# Tuning a nanobody against a chemoreceptor zinc-binding domain, one mutant at a time

The target is the chemoreceptor zinc-binding domain-containing protein from Iodobacter.

Target sequence: MGIFSYFFGKEKSKIDTYEPWELGLDLDAAINAHQNWKNRLELYLSENSTENLDPDIISCDDKCDLGKWIYSDKTSSIRSTEQYKTLLAAHKKFHYSAGNVVILSRLGKKEQANSAFENEYKLISEKVVFILDSMKRHTSF

Starting nanobody, numbered sequentially along the chain: QVQLVESGGGLVQAEGSLRLSCLVSGDVRRIRAVGWYRQAPGKQREFVARIIRDFFINYADSVRGRFTISKDNSKKTLYLQMGSLQPEDTAVYYCRLDSEGSYWGQGTQVTVSS

A model of the two together, with the target as the first chain:
């Protein structure tokens, strides 16, 4: 006698096909992209950048690969986790703080821009990178 | 060969606590998720708690705040700490491990009396 009713409830089948473990994000690329922002902002603040940084675009957290992943269907199974919520919040703050540095620089407020970079942007950038690096763990028992 | 062995089930009064253990034996690499499911009489098996990629922790709404999932890699053991137990938590509890395939334990009975 087994379970050969198969638990013909389709819920077993749905549970078996719900697969949150395919991350769908290149963590190394995401970390590298977010670390590169530090260098870009440093050059921008030192006026050694040829980039035309648009703070309205930079402030959007849904245009980069990490942001696209965060809002994609690939994250549907983890959205209720505290770890996801922390990443989402940190990533939003990353983009806002980067945009704010550019805005302050454009307004000629160089000291305020440098302070925002050193005291807000760098801290949240480190937090985002730390979270992404933590997600690289794969364990064997 | 991978084996999952649950233990720690039993009879407990409402508002009581119980800790389930799931010992994992065998070589399992690239573990994508480990977790607990349960099945009450006459009901479908349902998700309880899961650790995804050793980082994301997810709970069913019915147990959030009362149950805590954890694991000890050195002992190859997955745990479910169940607190504030209610008669509705009565079920057979199953350990599940997902890697390239899915592995299930045979289950351990938890009975919560009123």
């Amino acid at each position: 006698m087994g379970i050969f009713s198969y638990f013909f409830g389709k819920e077993k089948s749905k549970i078996d096909t719900y697969e949150p473990w395919e991350l769908g994000l290149d963590l190394d690329a995401a970390i590298n992209a977010h670390q590169n922002w530090k260098n870009r902002l440093e050059l921008y603040l030192s006026e050694n950048s040829t980039e035309n940084l648009d703070p309205d675009i930079i402030s959007c957290d849904d245009k980069c690969d990490l942001g696209k992943w965060i809002y994609s269907d690939k994250t549907s199974s983890i959205r209720s986790t505290e770890q996801y919520k922390t990443l989402l919040a940190a990533h939003k703050k990353f983009h806002y703080s980067a945009g704010n540095v550019v805005i302050l620089s454009r307004l000629g407020k160089k000291e305020q821009a440098n302070s925002a970079f050193e005291n807000e942007y760098k801290l949240i950038s480190e937090k985002v990178v730390f979270i992404l690096d933590s997600m690289k763990r794969h364990t064997s028992f | 060969q991978v084996q999952l062995v649950e233990s720690g089930g039993g009879l407990v009064q409402a508002e009581g606590s119980l800790r389930l253990s799931c010992l994992v034996s065998g070589d399992v690499r690239r573990i994508r998720a480990v977790g607990w499911y349960r099945q009450a009489p006459g009901k479908q098996r349902e998700f309880v708690a899961r650790i995804i990629r050793d980082f994301f922790i997810n709970y069913a709404d019915s147990v959030r705040g009362r149950f805590t999932i954890s694991k000890d890699n050195s002992k190859k053991t997955l745990y479910l700490q169940m607190g504030s137990l209610q008669p509705e938590d009565t079920a057979v509890y199953y350990c599940r491990l997902d890697s390239e395939g899915s592995y299930w334990g045979q289950g351990t009975q938890v009975t919560v009396s009123s």

Every structure and every verdict on binding below comes from computation, not from an experiment.

## CDR2 and the polar residues opposite it

The first mutant is compared with the starting nanobody, and it carries R29S, D54E and I57R. With R29S, D54E and I57R, this binder is predicted to grip the target worse, so the starting nanobody stays the running best. R29, in CDR1, only grazes target S140, and S29 loses even that. In CDR2, D54 packs against target T139, and E54 keeps that packing and adds a hydrogen bond. The backbone of residue 57 bonds to target Q83 with either side chain. These contacts don't account for the drop. One possibility is that a charged arginine at 57 suits the spot less well than a greasy isoleucine, but the three mutations can't be separated.

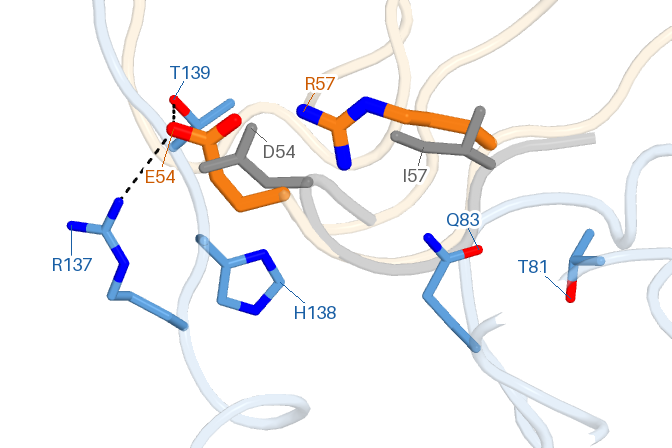
D54E and I57R near target residues T81, Q83, R137, H138 and T139, with the old side chains in gray, the new ones in orange and the target in blue. Throughout, dashed lines are the polar contacts of just the one model drawn; only those that persist from model to model count as bonds in the text.

The next mutant combines R53K and N58H in CDR2 with L97I in CDR3. Probably, R53K, N58H and L97I together leave the binder binding the target much less tightly, and the starting nanobody is kept. Before the change, R53 packs on target L23 and hydrogen-bonds to H138. N58 bonds to S80 and to the backbone of S77, and packs on T81. L97 just grazes F141. The model can't place the mutant reliably, so its new contacts are unknown. Losing N58's polar contacts may be part of the problem, though nothing here isolates it.

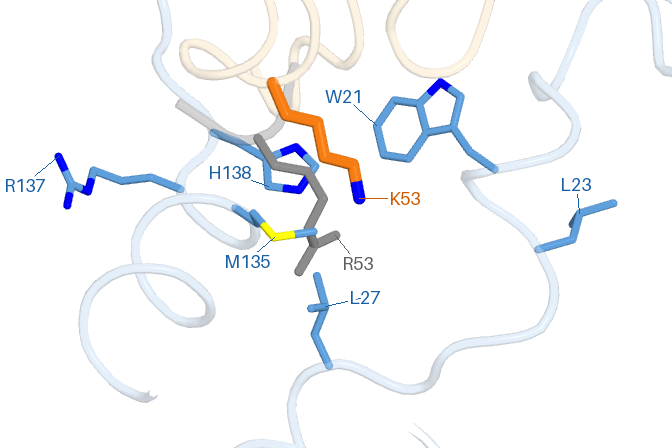
R53K near target residues W21, L23, L27, M135, R137 and H138.

## F56 and its CDR2 neighbours

Now F56Y in CDR2, paired with L97V in CDR3. F56Y plus L97V probably impairs binding badly, so there is no change to the running best. F56 sits among target I78, Q83, Y84 and M135, while L97 has only a glancing contact with F141. No dependable placement comes out for the mutant. My inference is that tyrosine's extra hydroxyl is unwelcome in a mostly greasy setting, but L97V changes at the same time.

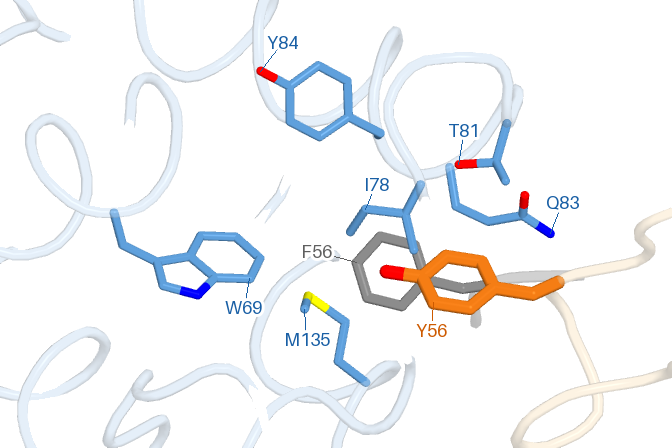
F56Y near target residues W69, I78, T81, Q83, Y84 and M135.

R50Y, I52H and D54E in CDR2 come together with D98S in CDR3. My guess is that R50Y, I52H, D54E and D98S weaken binding a great deal, and the starting nanobody remains the reference. R50 lightly touches target Y18, I52 lightly touches I78, D54 packs on T139, and D98 has no lasting contact. The mutant's pose is too uncertain to read. Swapping greasy I52 for polar histidine beside I78 is a plausible cost, one of several with four mutations in play.

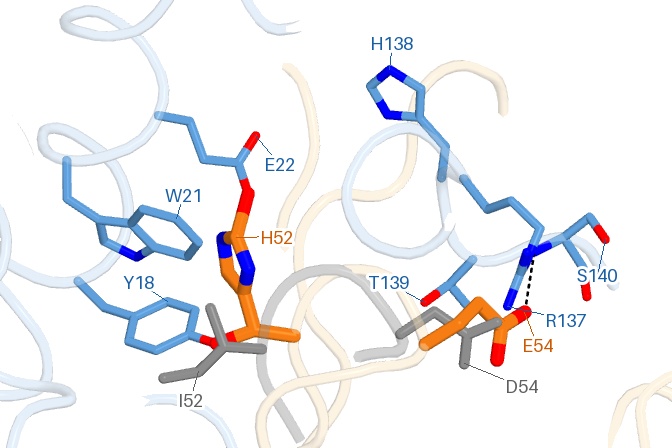
D54E and I52H near target residues Y18, W21, E22, R137, H138, T139 and S140.

This mutant makes two CDR2 mutations, I52V and R53G. With I52V and R53G, this binder is predicted to grip the target worse, and the starting design carries on. I52 has its slight contact with target I78, and R53 has its packing on L23 and its hydrogen bond to H138. Glycine has no side chain to replace either of R53's contacts, which is a reasonable explanation for the loss. The modelled pose isn't trustworthy enough to confirm it, and I52V may contribute.

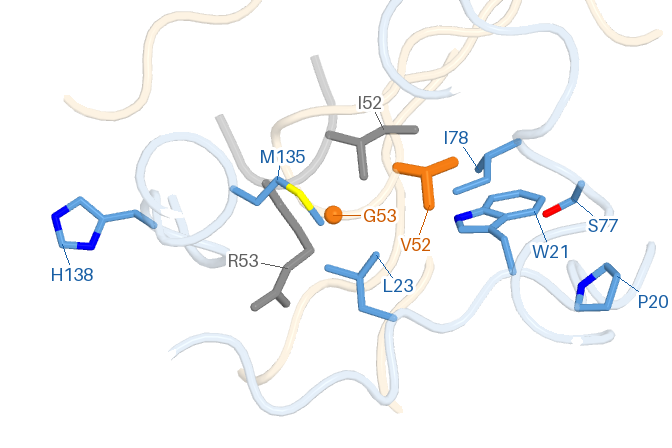
R53G and I52V near target residues P20, W21, L23, S77, I78, M135 and H138.

F56Y returns, this time with I31G in CDR1. Probably, I31G and F56Y leave the binder binding the target far less tightly, so the mutant is dropped. I31 packs on target S140 and F141, and F56 on I78, Q83, Y84 and M135. Both greasy contact points change at once, and the model settles on no clear arrangement afterwards. Glycine removes I31's whole side chain, so lost greasy contact is a likely factor, but the shares of I31G and F56Y can't be told apart.

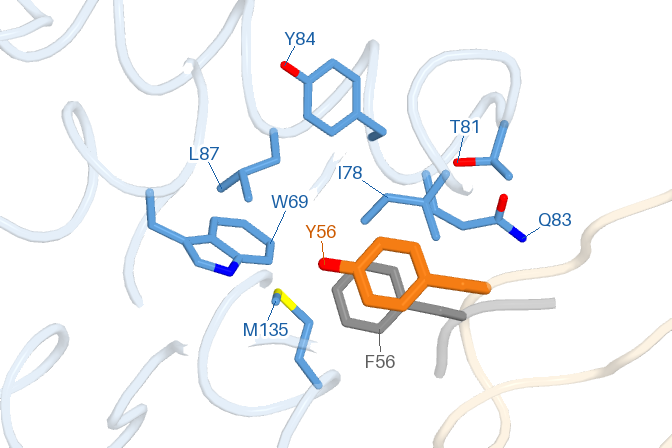
F56Y near target residues W69, I78, T81, Q83, Y84, L87 and M135.

Two CDR2 mutations again, R53G and N58I. R53G with N58I probably impairs binding severely, and the starting nanobody is still the one to beat. R53 contributes packing on target L23 and a bond to H138, while N58 contributes hydrogen bonds to S80 and the S77 backbone, plus packing on T81. Neither glycine nor isoleucine has a side chain that can hydrogen-bond, so those polar links probably go. With no firm pose for the mutant, that stays an inference.

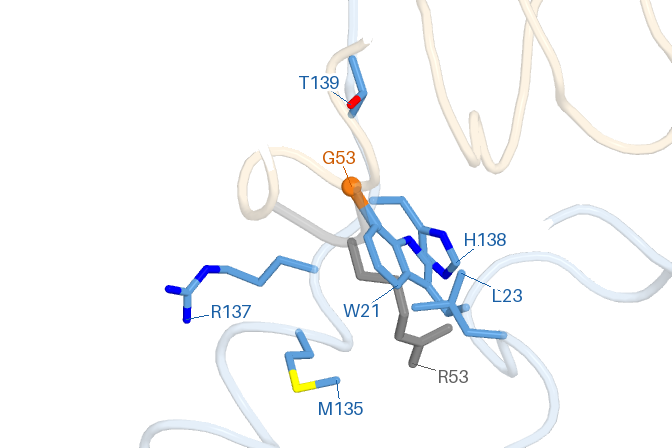
R53G near target residues W21, L23, M135, R137, H138 and T139.

Here R32V in CDR1 joins F56I and I57Y in CDR2 and D98I in CDR3. My guess is that R32V, F56I, I57Y and D98I weaken binding drastically, so none of them is carried forward. R32 skims target W21 and E22, F56 packs on I78, Q83, Y84 and M135, the backbone of I57 bonds to Q83, and D98 makes no steady contact. Isoleucine at 56 is greasy but not aromatic, and losing the ring may hurt. Four simultaneous mutations and an unresolved pose leave that open.

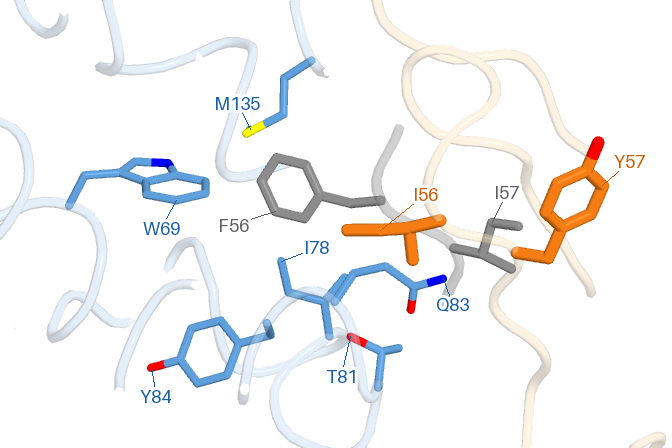
F56I and I57Y near target residues W69, I78, T81, Q83, Y84 and M135.

I52L and D54S in CDR2 are tried with R96I in CDR3. With I52L, D54S and R96I, this binder is predicted to grip the target worse, and the starting nanobody holds its place. I52 makes a light contact with target I78, D54 packs on T139, and R96 forms a salt bridge with D16. Isoleucine carries no charge, so R96I must give up that salt bridge, which may explain some of the drop. The mutant's own contacts can't be read with confidence.

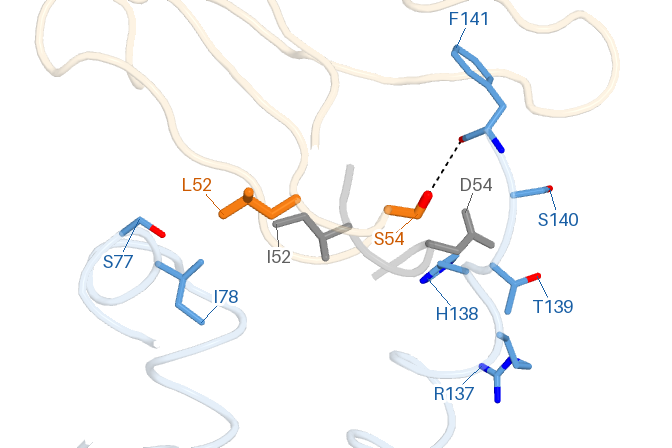
D54S and I52L near target residues S77, I78, R137, H138, T139, S140 and F141.

## Position 57 and the CDR1 side

R29K in CDR1, I57F in CDR2 and G101S in CDR3 go in together. Probably, R29K, I57F and G101S leave the binder binding the target more tightly, and this mutant becomes the running best. K29 loses R29's faint touch on target S140, and residue 101 has no steady contact before or after. F57 keeps the backbone hydrogen bond to Q83. Elsewhere, D54 gains a hydrogen bond to T139, and R64 gains one to S80. Those two bonds may help, but which mutation brings them about is unclear.

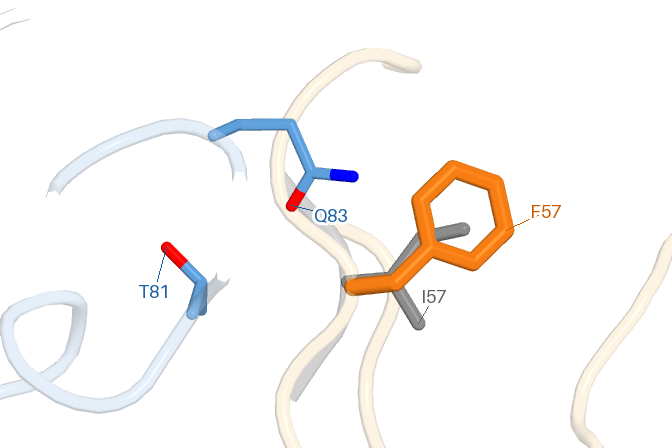
I57F near target residues T81 and Q83.

On top of K29, F57 and S101, the next mutant adds D27Y and V34L in CDR1, F55Y in CDR2 and L97I in CDR3. D27Y, V34L, F55Y and L97I together probably make no difference to binding, so the running best stays as it was. Y27 newly packs on target S140 and F141, and R30's backbone gains a hydrogen bond to S140, while framework K71 loses its packing on F141. L34 and I97 still pack on F141, and Y55 keeps F55's contacts with Q83, I131, S134 and M135. Gains and losses appear to offset each other.

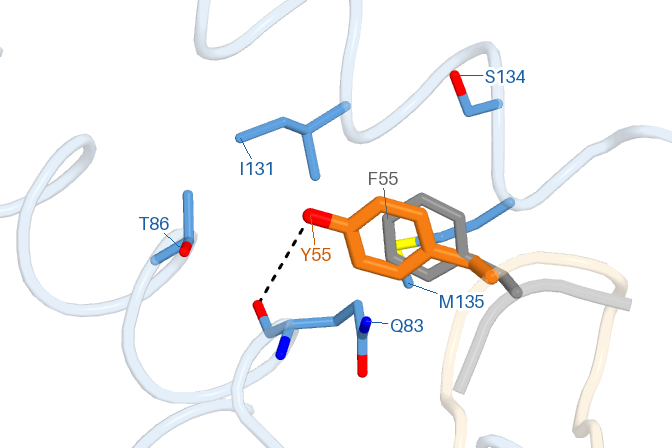
F55Y near target residues Q83, T86, I131, S134 and M135.

## Position 53 and its surroundings

The next set is R53W in CDR2 with R96K, S99A and E100S in CDR3. My guess is that R53W, R96K, S99A and E100S strengthen binding by a large margin, and all four are carried forward. In the running best, R53 packs only on target L23. W53 packs on E22, L23, K74 and I78, and its side chain hydrogen-bonds to the backbone of W21. S100 now packs on W21, while K96 loses the salt bridge with D16 and A99 touches nothing steadily. The pose also shifts: R30 reaches W21, R32 bonds to S77 and I52 packs on I78, but D54 and R64 lose their bonds to T139 and S80. The large aromatic surface of W53 likely matters, though it can't take sole credit.

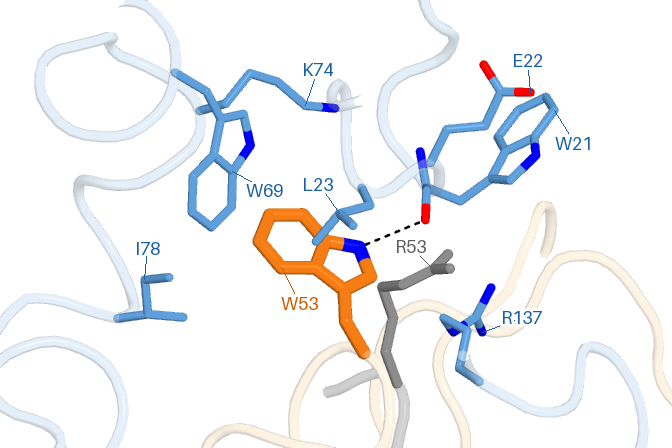
R53W near target residues W21, E22, L23, W69, K74, I78 and R137.

Both mutations in this one fall in CDR2, W53G and F57R. With W53G and F57R, this binder is predicted to grip the target far worse, so W53 and F57 stay. G53 only brushes target W21, M135 and R137. R57 keeps the backbone bond to Q83 but not F57's packing on it. The pose shifts again: F56 meets W21 and R32 packs on E19, while R30 and R32 lose W21 and R32 loses its bond to S77. Removing the large indole side chain at 53 is a likely cause, with F57R a possible partner.

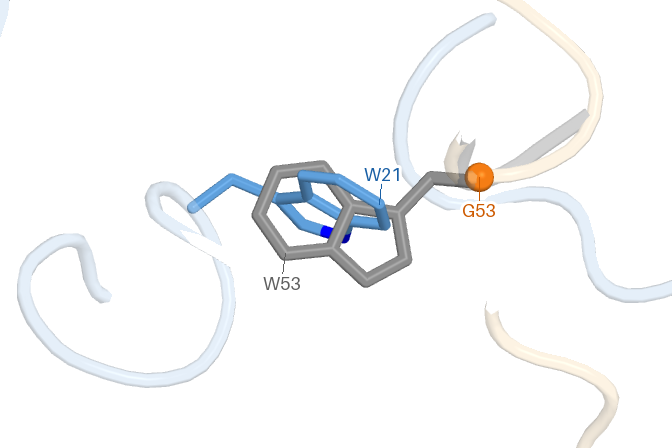
W53G near target residue W21, with the old binder laid onto the new pose.

## CDR1 and the CDR2 phenylalanines

I31E in CDR1 is combined with D54W and F56M in CDR2. Probably, I31E, D54W and F56M leave the binder binding the target far less tightly, and the running best is unchanged. In it, I31 packs on target T139, S140 and F141, D54 packs on R137, and F56 packs on W69, I78, T81, Q83, Y84 and M135. Glutamate puts a charge where I31 makes greasy contact with F141, a plausible penalty. F56M and D54W could matter as much, and the model offers no reliable view of the result.

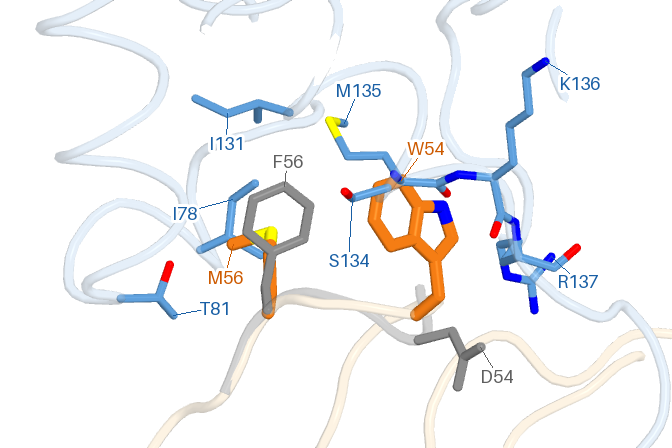
F56M and D54W near target residues I78, T81, I131, S134, M135, K136 and R137, with the mutant laid onto the earlier pose.

I31S in CDR1 and F55I in CDR2 make up the next mutant. I31S and F55I probably impair binding severely, so neither is kept. I31 has the same packing on target T139, S140 and F141, and F55 packs on Q83, I131, S134 and M135. Serine is small and polar, and isoleucine lacks an aromatic ring, so reduced greasy contact is a fair inference. The pose is too unclear to say which mutation costs more.

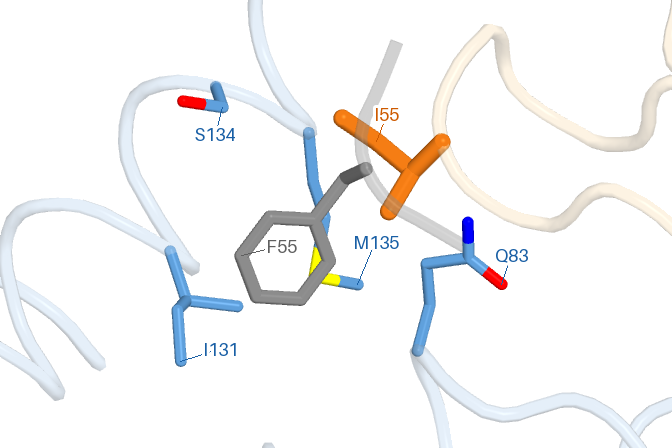
F55I near target residues Q83, I131, S134 and M135.

## Position 58 and the aromatic pair beside it

N58E in CDR2 comes with L97I in CDR3. My guess is that N58E and L97I strengthen binding, and the pair joins the running best. At 58 the contacts get weaker: N58 bonds to target S80 and packs on T81, while E58 only skims S77, S80 and T81. I97 packs on F141 just as L97 does. The gains lie elsewhere. The backbones of V28 and F141 bond to each other, R32 packs on P20, and W53's side-chain bond moves from the backbone of W21 to that of P20. The contacts at 58 and 97 don't explain the improvement.

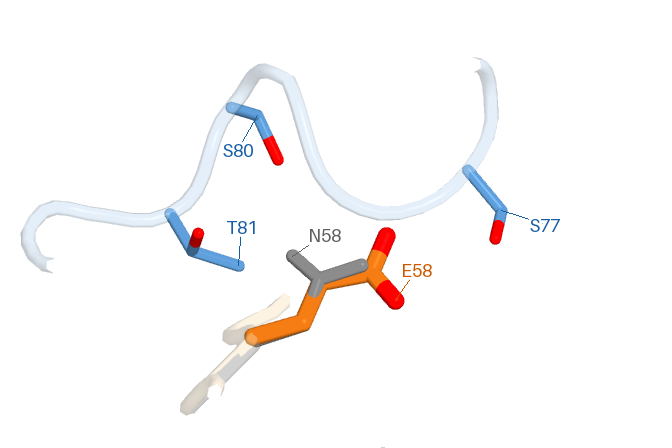
N58E near target residues S77, S80 and T81.

The neighbouring phenylalanines change together in F55Y and F56Y. With F55Y and F56Y, this binder is predicted to grip the target far worse, so both phenylalanines stay. F55 packs on target Q83, I131, S134 and M135, and F56 on W69, I78, T81, Q83, Y84 and M135. No credible pose emerges for the double mutant. F55Y sat in an earlier mutant with no predicted loss, so suspicion leans towards a poorly tolerated hydroxyl at 56, although the background has changed since then.

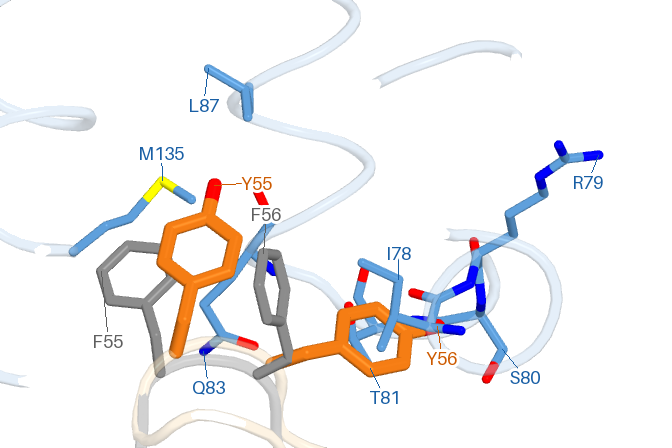
F56Y and F55Y near target residues I78, R79, S80, T81, Q83, L87 and M135, with the mutant laid onto the earlier pose.

The best design overall is therefore the one that adds N58E and L97I. Compared with the starting nanobody it carries R29K, R53W, I57F, N58E, R96K, L97I, S99A, E100S and G101S, and it is predicted to bind far better.

Best design: QVQLVESGGGLVQAEGSLRLSCLVSGDVKRIRAVGWYRQAPGKQREFVARIIWDFFFEYADSVRGRFTISKDNSKKTLYLQMGSLQPEDTAVYYCKIDASSSYWGQGTQVTVSS

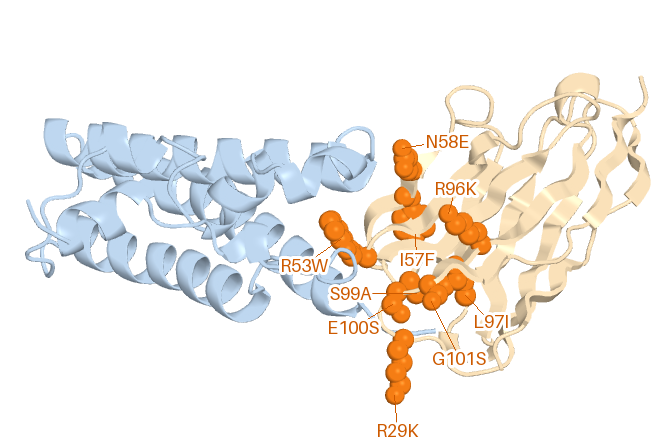
The whole complex, with the target in pale blue, the binder in pale orange and the side chains that differ from the start as orange spheres.

## What this target wants from a binder

The predictions favor a greasy, aromatic CDR2. Position 56 matters most consistently: tyrosine, isoleucine and methionine all appear only in mutants predicted to be far worse, so phenylalanine is the one to keep among target W69, I78, Y84 and M135. The caveat is that F56 never changes alone. Position 55 also favors an aromatic residue against I131 and M135, and seems to accept tyrosine in at least one background.

At position 53, tryptophan looks best, reaching L23, K74 and I78 as well as the backbone near P20 and W21. Glycine does poorly there in every mutant that has it, and lysine appears only in a poor one. At 57, phenylalanine is favored and arginine is best avoided, while the backbone bond to Q83 survives both.

In CDR1, keep a greasy residue at 31 near F141; glycine, glutamate and serine all coincide with large predicted losses. Leucine and isoleucine both work at 97, where they pack on F141.

Other positions are less settled. Histidine and isoleucine at 58 accompany large losses while glutamate accompanies a gain, for reasons the contacts don't show. No replacement for I52 or D54 comes with an improvement. The R96 salt bridge with D16 seems dispensable once W53 is in place. Since mutations always arrive in groups, treat each of these as a lean, and test single changes before relying on it.